User: The target is a GAF domain-containing protein from Actinomycetota, possibly just one domain of it: MMHPALVEAAEAVRRDLSAATYDQVVDAAVQQRSWWLREWEAGAPYVLGLLAQDVQEAVHVDDPTWPLCIETSCPAVLSHALVVEPDLGADPFWTCHRTGLPVAAVGSLSG

The starting design is a 68-residue minibinder: SEDEAVRLFRELEELFLYYSEDEILEYIEREYGGDEESYELLQPIFRIISRFSDQYKARVRRRLARRQ

Computed backbone of the complex, before any changes:
Amino acid sequence: MMHPALVEAAEAVRRDLSAATYDQVVDAAVQQRSWWLREWEAGAPYVLGLLAQDVQEAVHVDDPTWPLCIETSCPAVLSHALVVEPDLGADPFWTCHRTGLPVAAVGSLSG
Amino acid sequence: SEDEAVRLFRELEELFLYYSEDEILEYIEREYGGDEESYELLQPIFRIISRFSDQYKARVRRRLARRQ
């Protein structure tokens, strides 16, 4: 029995991943956040951003640039990953840390 | 409230970088012992950060580094 906020968060993060090869990463992060929500159900609004960060950290073992920054005004010379902002809060966005501009809501990288 | 919960969470995260669990529990009692709402919010927050302290310390350090 999974908390509805966690179901929605997992679906959003899977949409942002480009391949099913990371399904086990998402599953592991979901198990961690299930315990987290049992400990602190009032934290449910924050689970989307936290889950996205959990998954990103695991993906970065293989691909440290995911999700790739496509912000057109970004001055960075080298490819870099977007960051989740706010890192603790409702309504997290994948954000370019060089410009401070949001690129997409978590779950909406593909549009 | 949601904003208060986030503020308290961040406060405890930063304390875990510098202080022992016993010191943090003493701080909570001293600063929030007379504020029942905040005190009750801090109990699960403390347990969460304590259980995953390495993860939360790493995230806090990255967040502080980005500000500089």

How does it sit on the target?

Model: The binder's first helix rests A5, V6 and F9 against target W40, Y46 and L88. Its third helix and the following loop cover target W35, W36, E39 and W40. Its fourth helix offers polar side chains, including several arginines, to target R33, D54, E57 and D87. Every structure and binding effect here is computed, not measured.

User: Binder R51, in the third helix, lies against target W35. True or false: with R51H, predicted binding falls below that of the start.

Model: False; it is predicted to bind better, and R51H is carried forward. Histidine keeps the contact with W35, and its ring may suit the flat tryptophan better than a long, flexible arginine does.

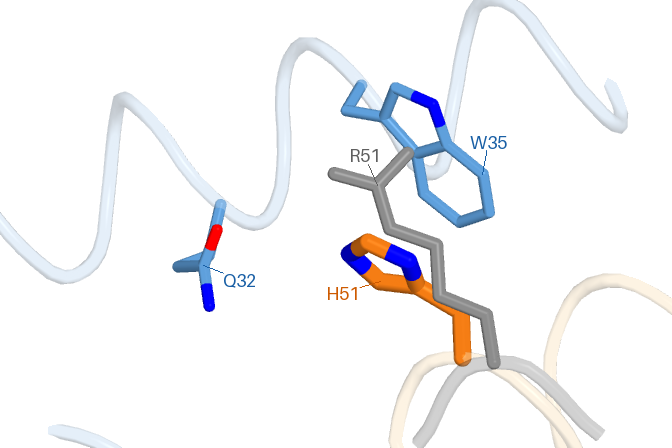
R51H beside target Q32 and W35, with the old side chain gray, the new one orange and target residues blue. In every panel, a dashed line is a polar contact in that particular model; the text follows the consensus of the predictions, so the two can differ.

User: H51 now rests on target W35. Does binding get worse or better with H51V?

Model: Far worse, the prediction says. No reliable bound arrangement emerges. Valine is short and branched, so it probably cannot cover the tryptophan as histidine or arginine can.

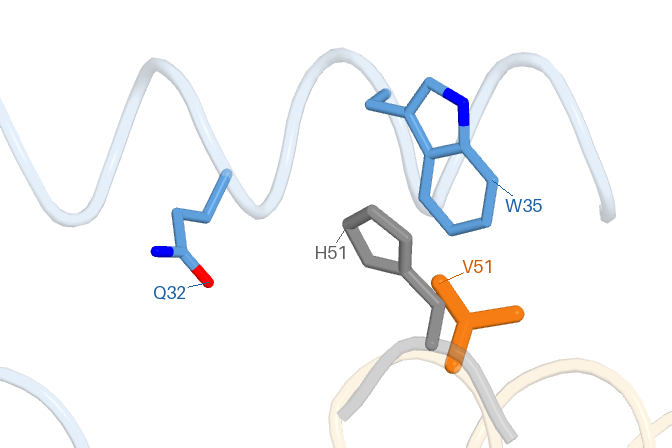
H51V with target Q32 and W35.

User: Binder I48, also in the third helix, touches target W36, E39 and W40. Does I48L give the target a stronger partner than the best design so far?

Model: No, a much weaker one is predicted, with no dependable placement on the target. Leucine is just as hydrophobic but branches differently, so shape is the likely difficulty in this design.

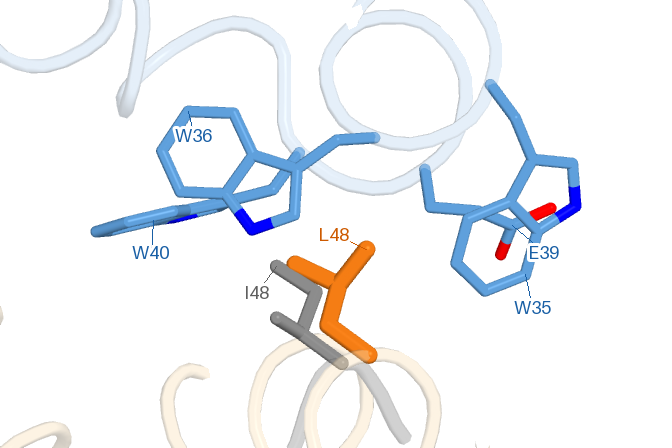
I48L among target W35, W36, E39 and W40.

User: Binder R10 and R63 form salt bridges with target D87. Binder R59 pairs with target D54 and E57, touches Q53 and sits near the positive R33. If I introduce R10M, R59E and R63P, does binding go down?

Model: Yes, predicted binding drops sharply, and the mutant has no trustworthy pose. It removes positive charges facing acidic residues, puts a negative one there and adds a proline to the fourth helix. Any of these could be responsible.

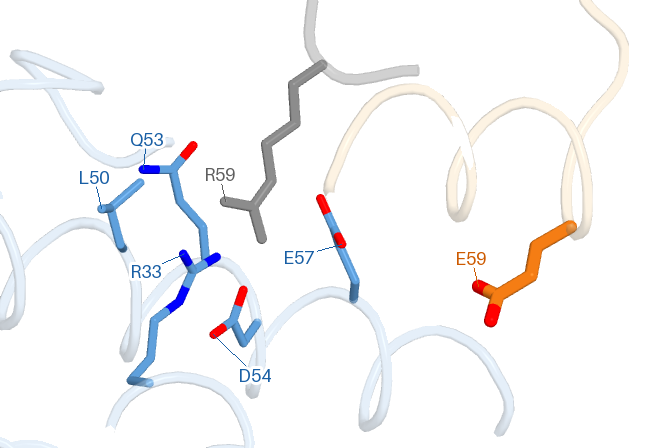
R59E laid onto the earlier design's pose, with target R33, L50, Q53, D54 and E57.

User: Back to binder H51, against target W35. True or false: with H51Q, the binder no longer binds as well as the best design so far.

Model: True, it is predicted to bind far less well, and its position is uncertain. Glutamine offers polarity but no ring or positive charge. Together with valine, that suggests W35 prefers an aromatic or cationic neighbor.

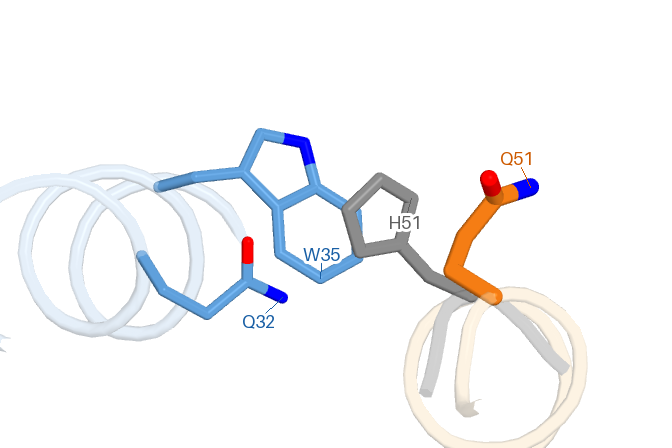
H51Q with target Q32 and W35.

User: Binder R10, in the first helix, has that salt bridge to target D87. Is binding worse or better with R10H?

Model: Better, by prediction, so R10H joins R51H. The salt bridge goes, and histidine settles against target L88. A compact ring may fit this spot better, while binder R63 remains available to balance D87.

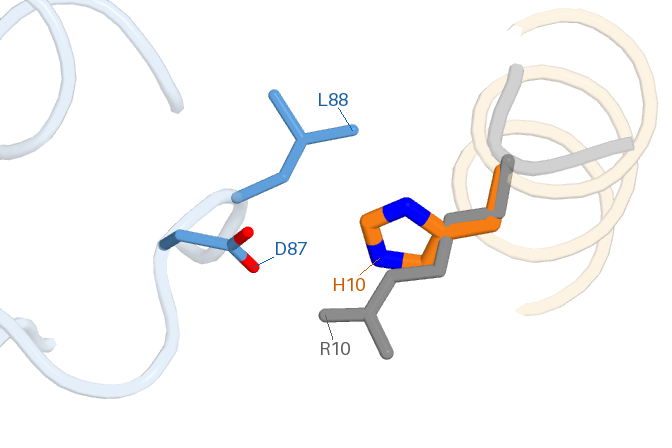
R10H with target D87 and L88.

User: Binder E2 has a backbone hydrogen bond with target Y46, loop residue F52 lies against target Q32, W35 and W36, and R62 pairs with target E57. Do E2L, F52I and R62N together make a stronger partner?

Model: No, a far weaker one is expected. No convincing complex forms in the model. Losing the aromatic ring or the salt bridge could matter, but the substitutions cannot be judged separately.

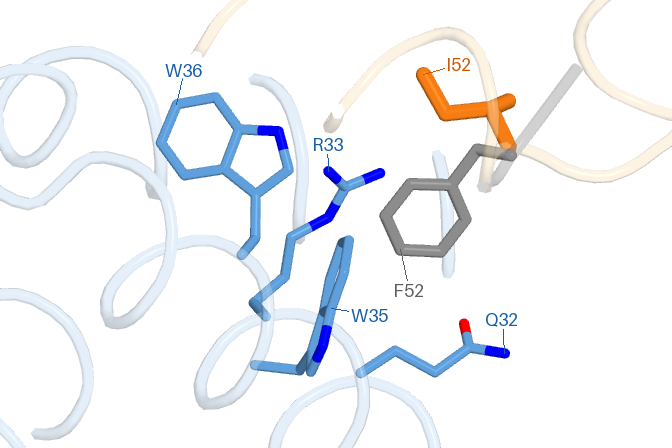
F52I laid onto the earlier design's pose, with target Q32, R33, W35 and W36.

User: With H10 in place, binder I48 still touches target W36, E39 and W40. If I introduce I48L here, does binding go down?

Model: Yes, it is predicted to fall a long way. Leucine touches the same residues, and binder E2 gains packing against target Y46, but binder Y56 loses its hydrogen bond to target W36. The new shape may shift the fit, though these small changes hardly explain so large a drop.

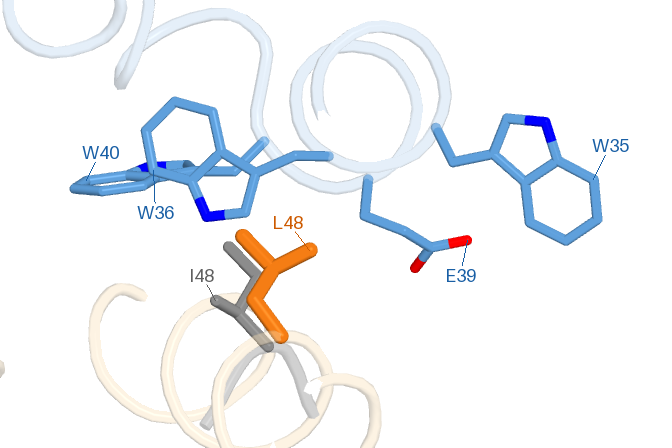
I48L with target W35, W36, E39 and W40.

User: Binder R59, in the fourth helix, bridges to target D54 and E57, beside Q53 and R33. True or false: R59Y binds less well than the best design so far.

Model: True, and by a wide predicted margin. The mutant cannot be placed with confidence. Tyrosine would relieve any repulsion from R33 but cannot form salt bridges, which suggests the acidic neighbors matter more.

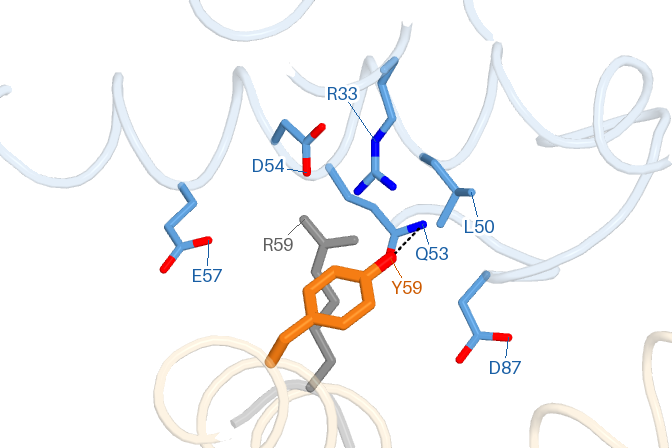
R59Y with target R33, L50, Q53, D54, E57 and D87.

User: Binder Q55, in the same helix, hydrogen-bonds to target R33 and D54. Does Q55D make binding worse or better?

Model: Much worse, according to the prediction, which finds no settled pose. Aspartate is shorter, lacks glutamine's hydrogen-bond donor and brings negative charge near D54, so it probably cannot serve both partners.

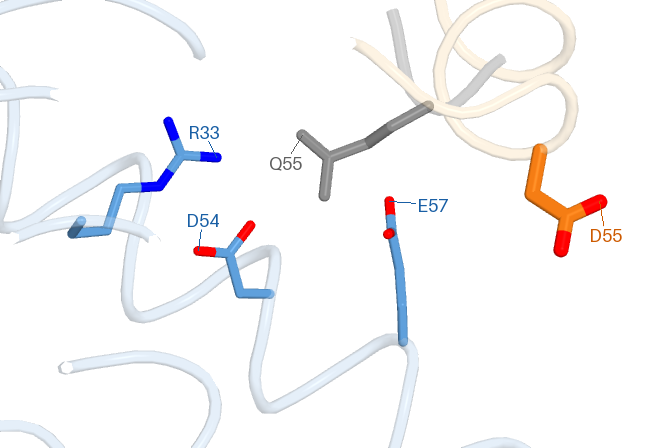
Q55D laid onto the earlier design's pose, with target R33, D54 and E57.

User: Binder I48 touches target W36, E39 and W40, Q55 bonds to target R33 and D54, and R63 pairs with target D87. Does combining I48L, Q55K and R63K give a stronger partner?

Model: No, the computed partner is far weaker, and its contacts are too uncertain to read. I48L alone already hurts this design, so the effect of the lysines is unclear. The best design so far still carries only R10H and R51H.

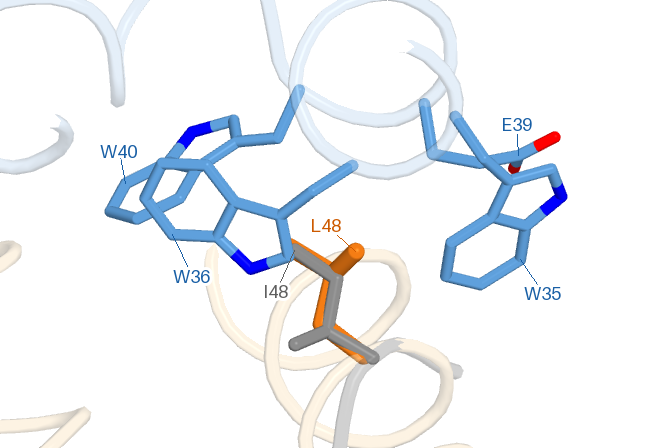
I48L in the combined mutant, with target W35, W36, E39 and W40.

User: In the binder's third helix, L41 grazes target W40 and P44 rests on it. Binder F52 lies against target Q32, W35 and W36. If I introduce L41V, P44L and F52N, does binding go down?

Model: No, predicted binding goes up, and all three are kept. V41 makes no lasting contact, L44 lies against target E39 and W40, and N52 only brushes target Q32. Elsewhere, binder H10 trades its contact with target L88 for a hydrogen bond to D87. Binder Q55 gains a bond to target Q32, and binder Y56 loses its bond to target W36. Leucine in place of proline may steady the helix and add packing, but no substitution can be credited alone.

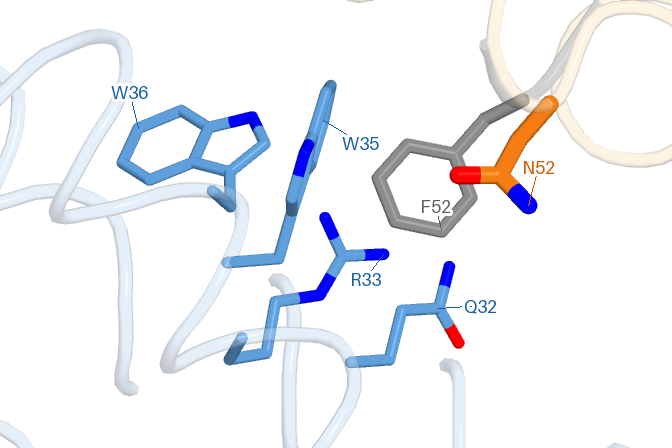
F52N with target Q32, R33, W35 and W36.

User: Binder N52 only just reaches target Q32. True or false: with N52H, binding falls short of the best design so far.

Model: True, it is predicted to fall far short. Yet histidine packs against target Q32 and W35, and binder R66 gains a salt bridge to target E85. The contacts do not explain this loss.

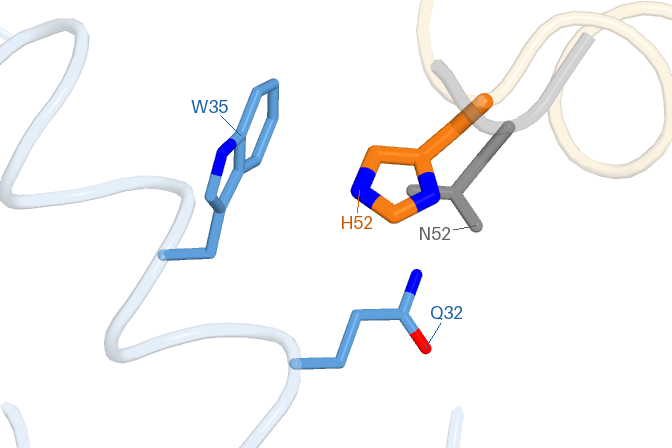
N52H with target Q32 and W35.

User: Binder R47, in the third helix, forms a salt bridge with target E39. Is binding worse or better with R47N?

Model: Worse, as modelled. Asparagine merely skims target W35 and E39. Binder H10 also loses its bond to target D87, and binder L44 its contact with target W40. Arginine's reach and charge probably help hold this helix in position.

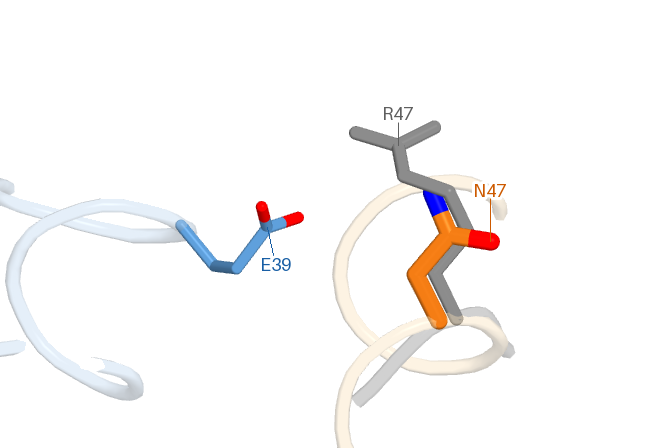
R47N with target E39.

User: With V41, L44 and N52 present, binder I48 touches target W35, W36 and W40. Does I48L give the target a stronger partner in this setting?

Model: Yes, a stronger one is predicted, and I48L is carried forward. Leucine keeps those tryptophans and also reaches target E39, while binder F9 loses contact with target W40. Since the same substitution is very costly in earlier designs, the changes at 41, 44 and 52 probably alter the space it has to fill.

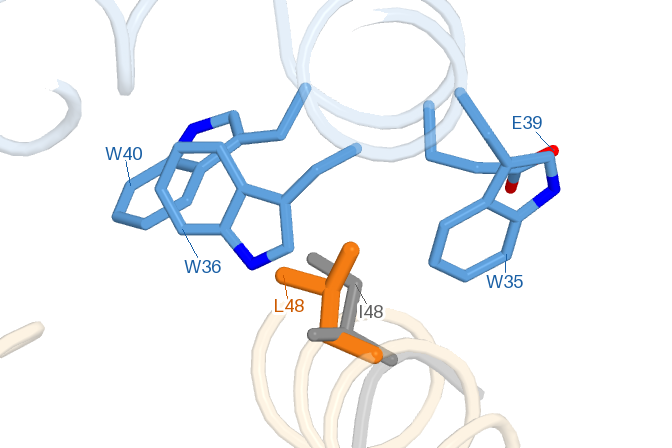
I48L beside target W35, W36, E39 and W40.

User: Binder L48 now lies against target W35, W36, E39 and W40. If I introduce L48Q, does binding go down?

Model: Yes, predicted binding drops steeply. Glutamine still touches the tryptophans and hydrogen-bonds to the backbone of target W36, and binder F9 and I45 gain contact with target W40. Burying a polar amide among aromatic rings probably costs more than those contacts return.

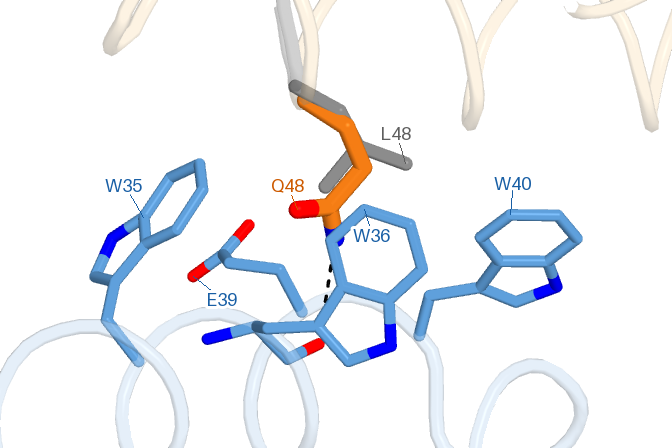
L48Q with target W35, W36, E39 and W40.

User: Which design is best overall?

Model: The one carrying R10H, L41V, P44L, I48L, R51H and F52N: SEDEAVRLFHELEELFLYYSEDEILEYIEREYGGDEESYEVLQLIFRLISHNSDQYKARVRRRLARRQ

It is predicted to bind far better than the start, with a confidently modelled interface.

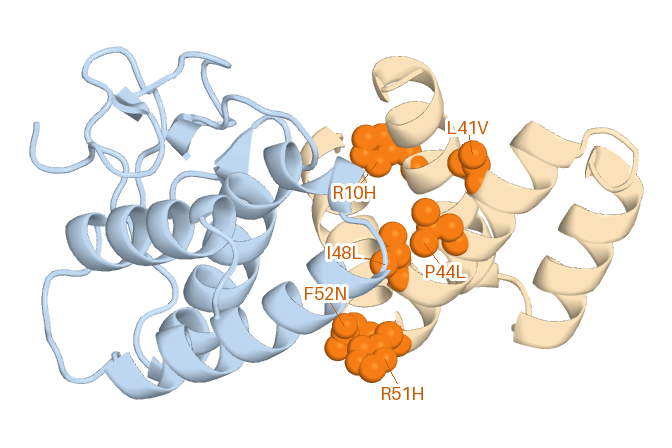
The whole final complex, with the target pale blue, the binder pale orange and side chains that differ from the start as orange spheres.

User: What does this target want from a binder?

Model: The predictions favor hydrophobic cover for target W35, W36 and W40. The best design supplies leucines at binder positions 44 and 48 and histidine at 51, while A5, V6 and F9 cover target W40, Y46 and L88. Shape at 48 depends on the surroundings: leucine beats isoleucine only once V41, L44 and N52 are present.

They also favor positive charge facing the target's acids: binder R47 at target E39, and R59 at target D54 and E57. Binder R62 and R63 pair with target E57 and D87, though neither is changed alone. At binder position 10, histidine does better than arginine beside D87. Neutral amides suit the polar region, where binder Q55 bonds to target Q32, R33 and D54, and binder N52 to target Q32.

On the binder, the predictions argue against glutamine at 48, valine or glutamine at 51, histidine at 52, aspartate at 55, and giving up the arginine at 47 or 59. They also show that extra contacts need not improve modelled binding, and that a substitution rejected in one design can be worth revisiting after its neighbors change.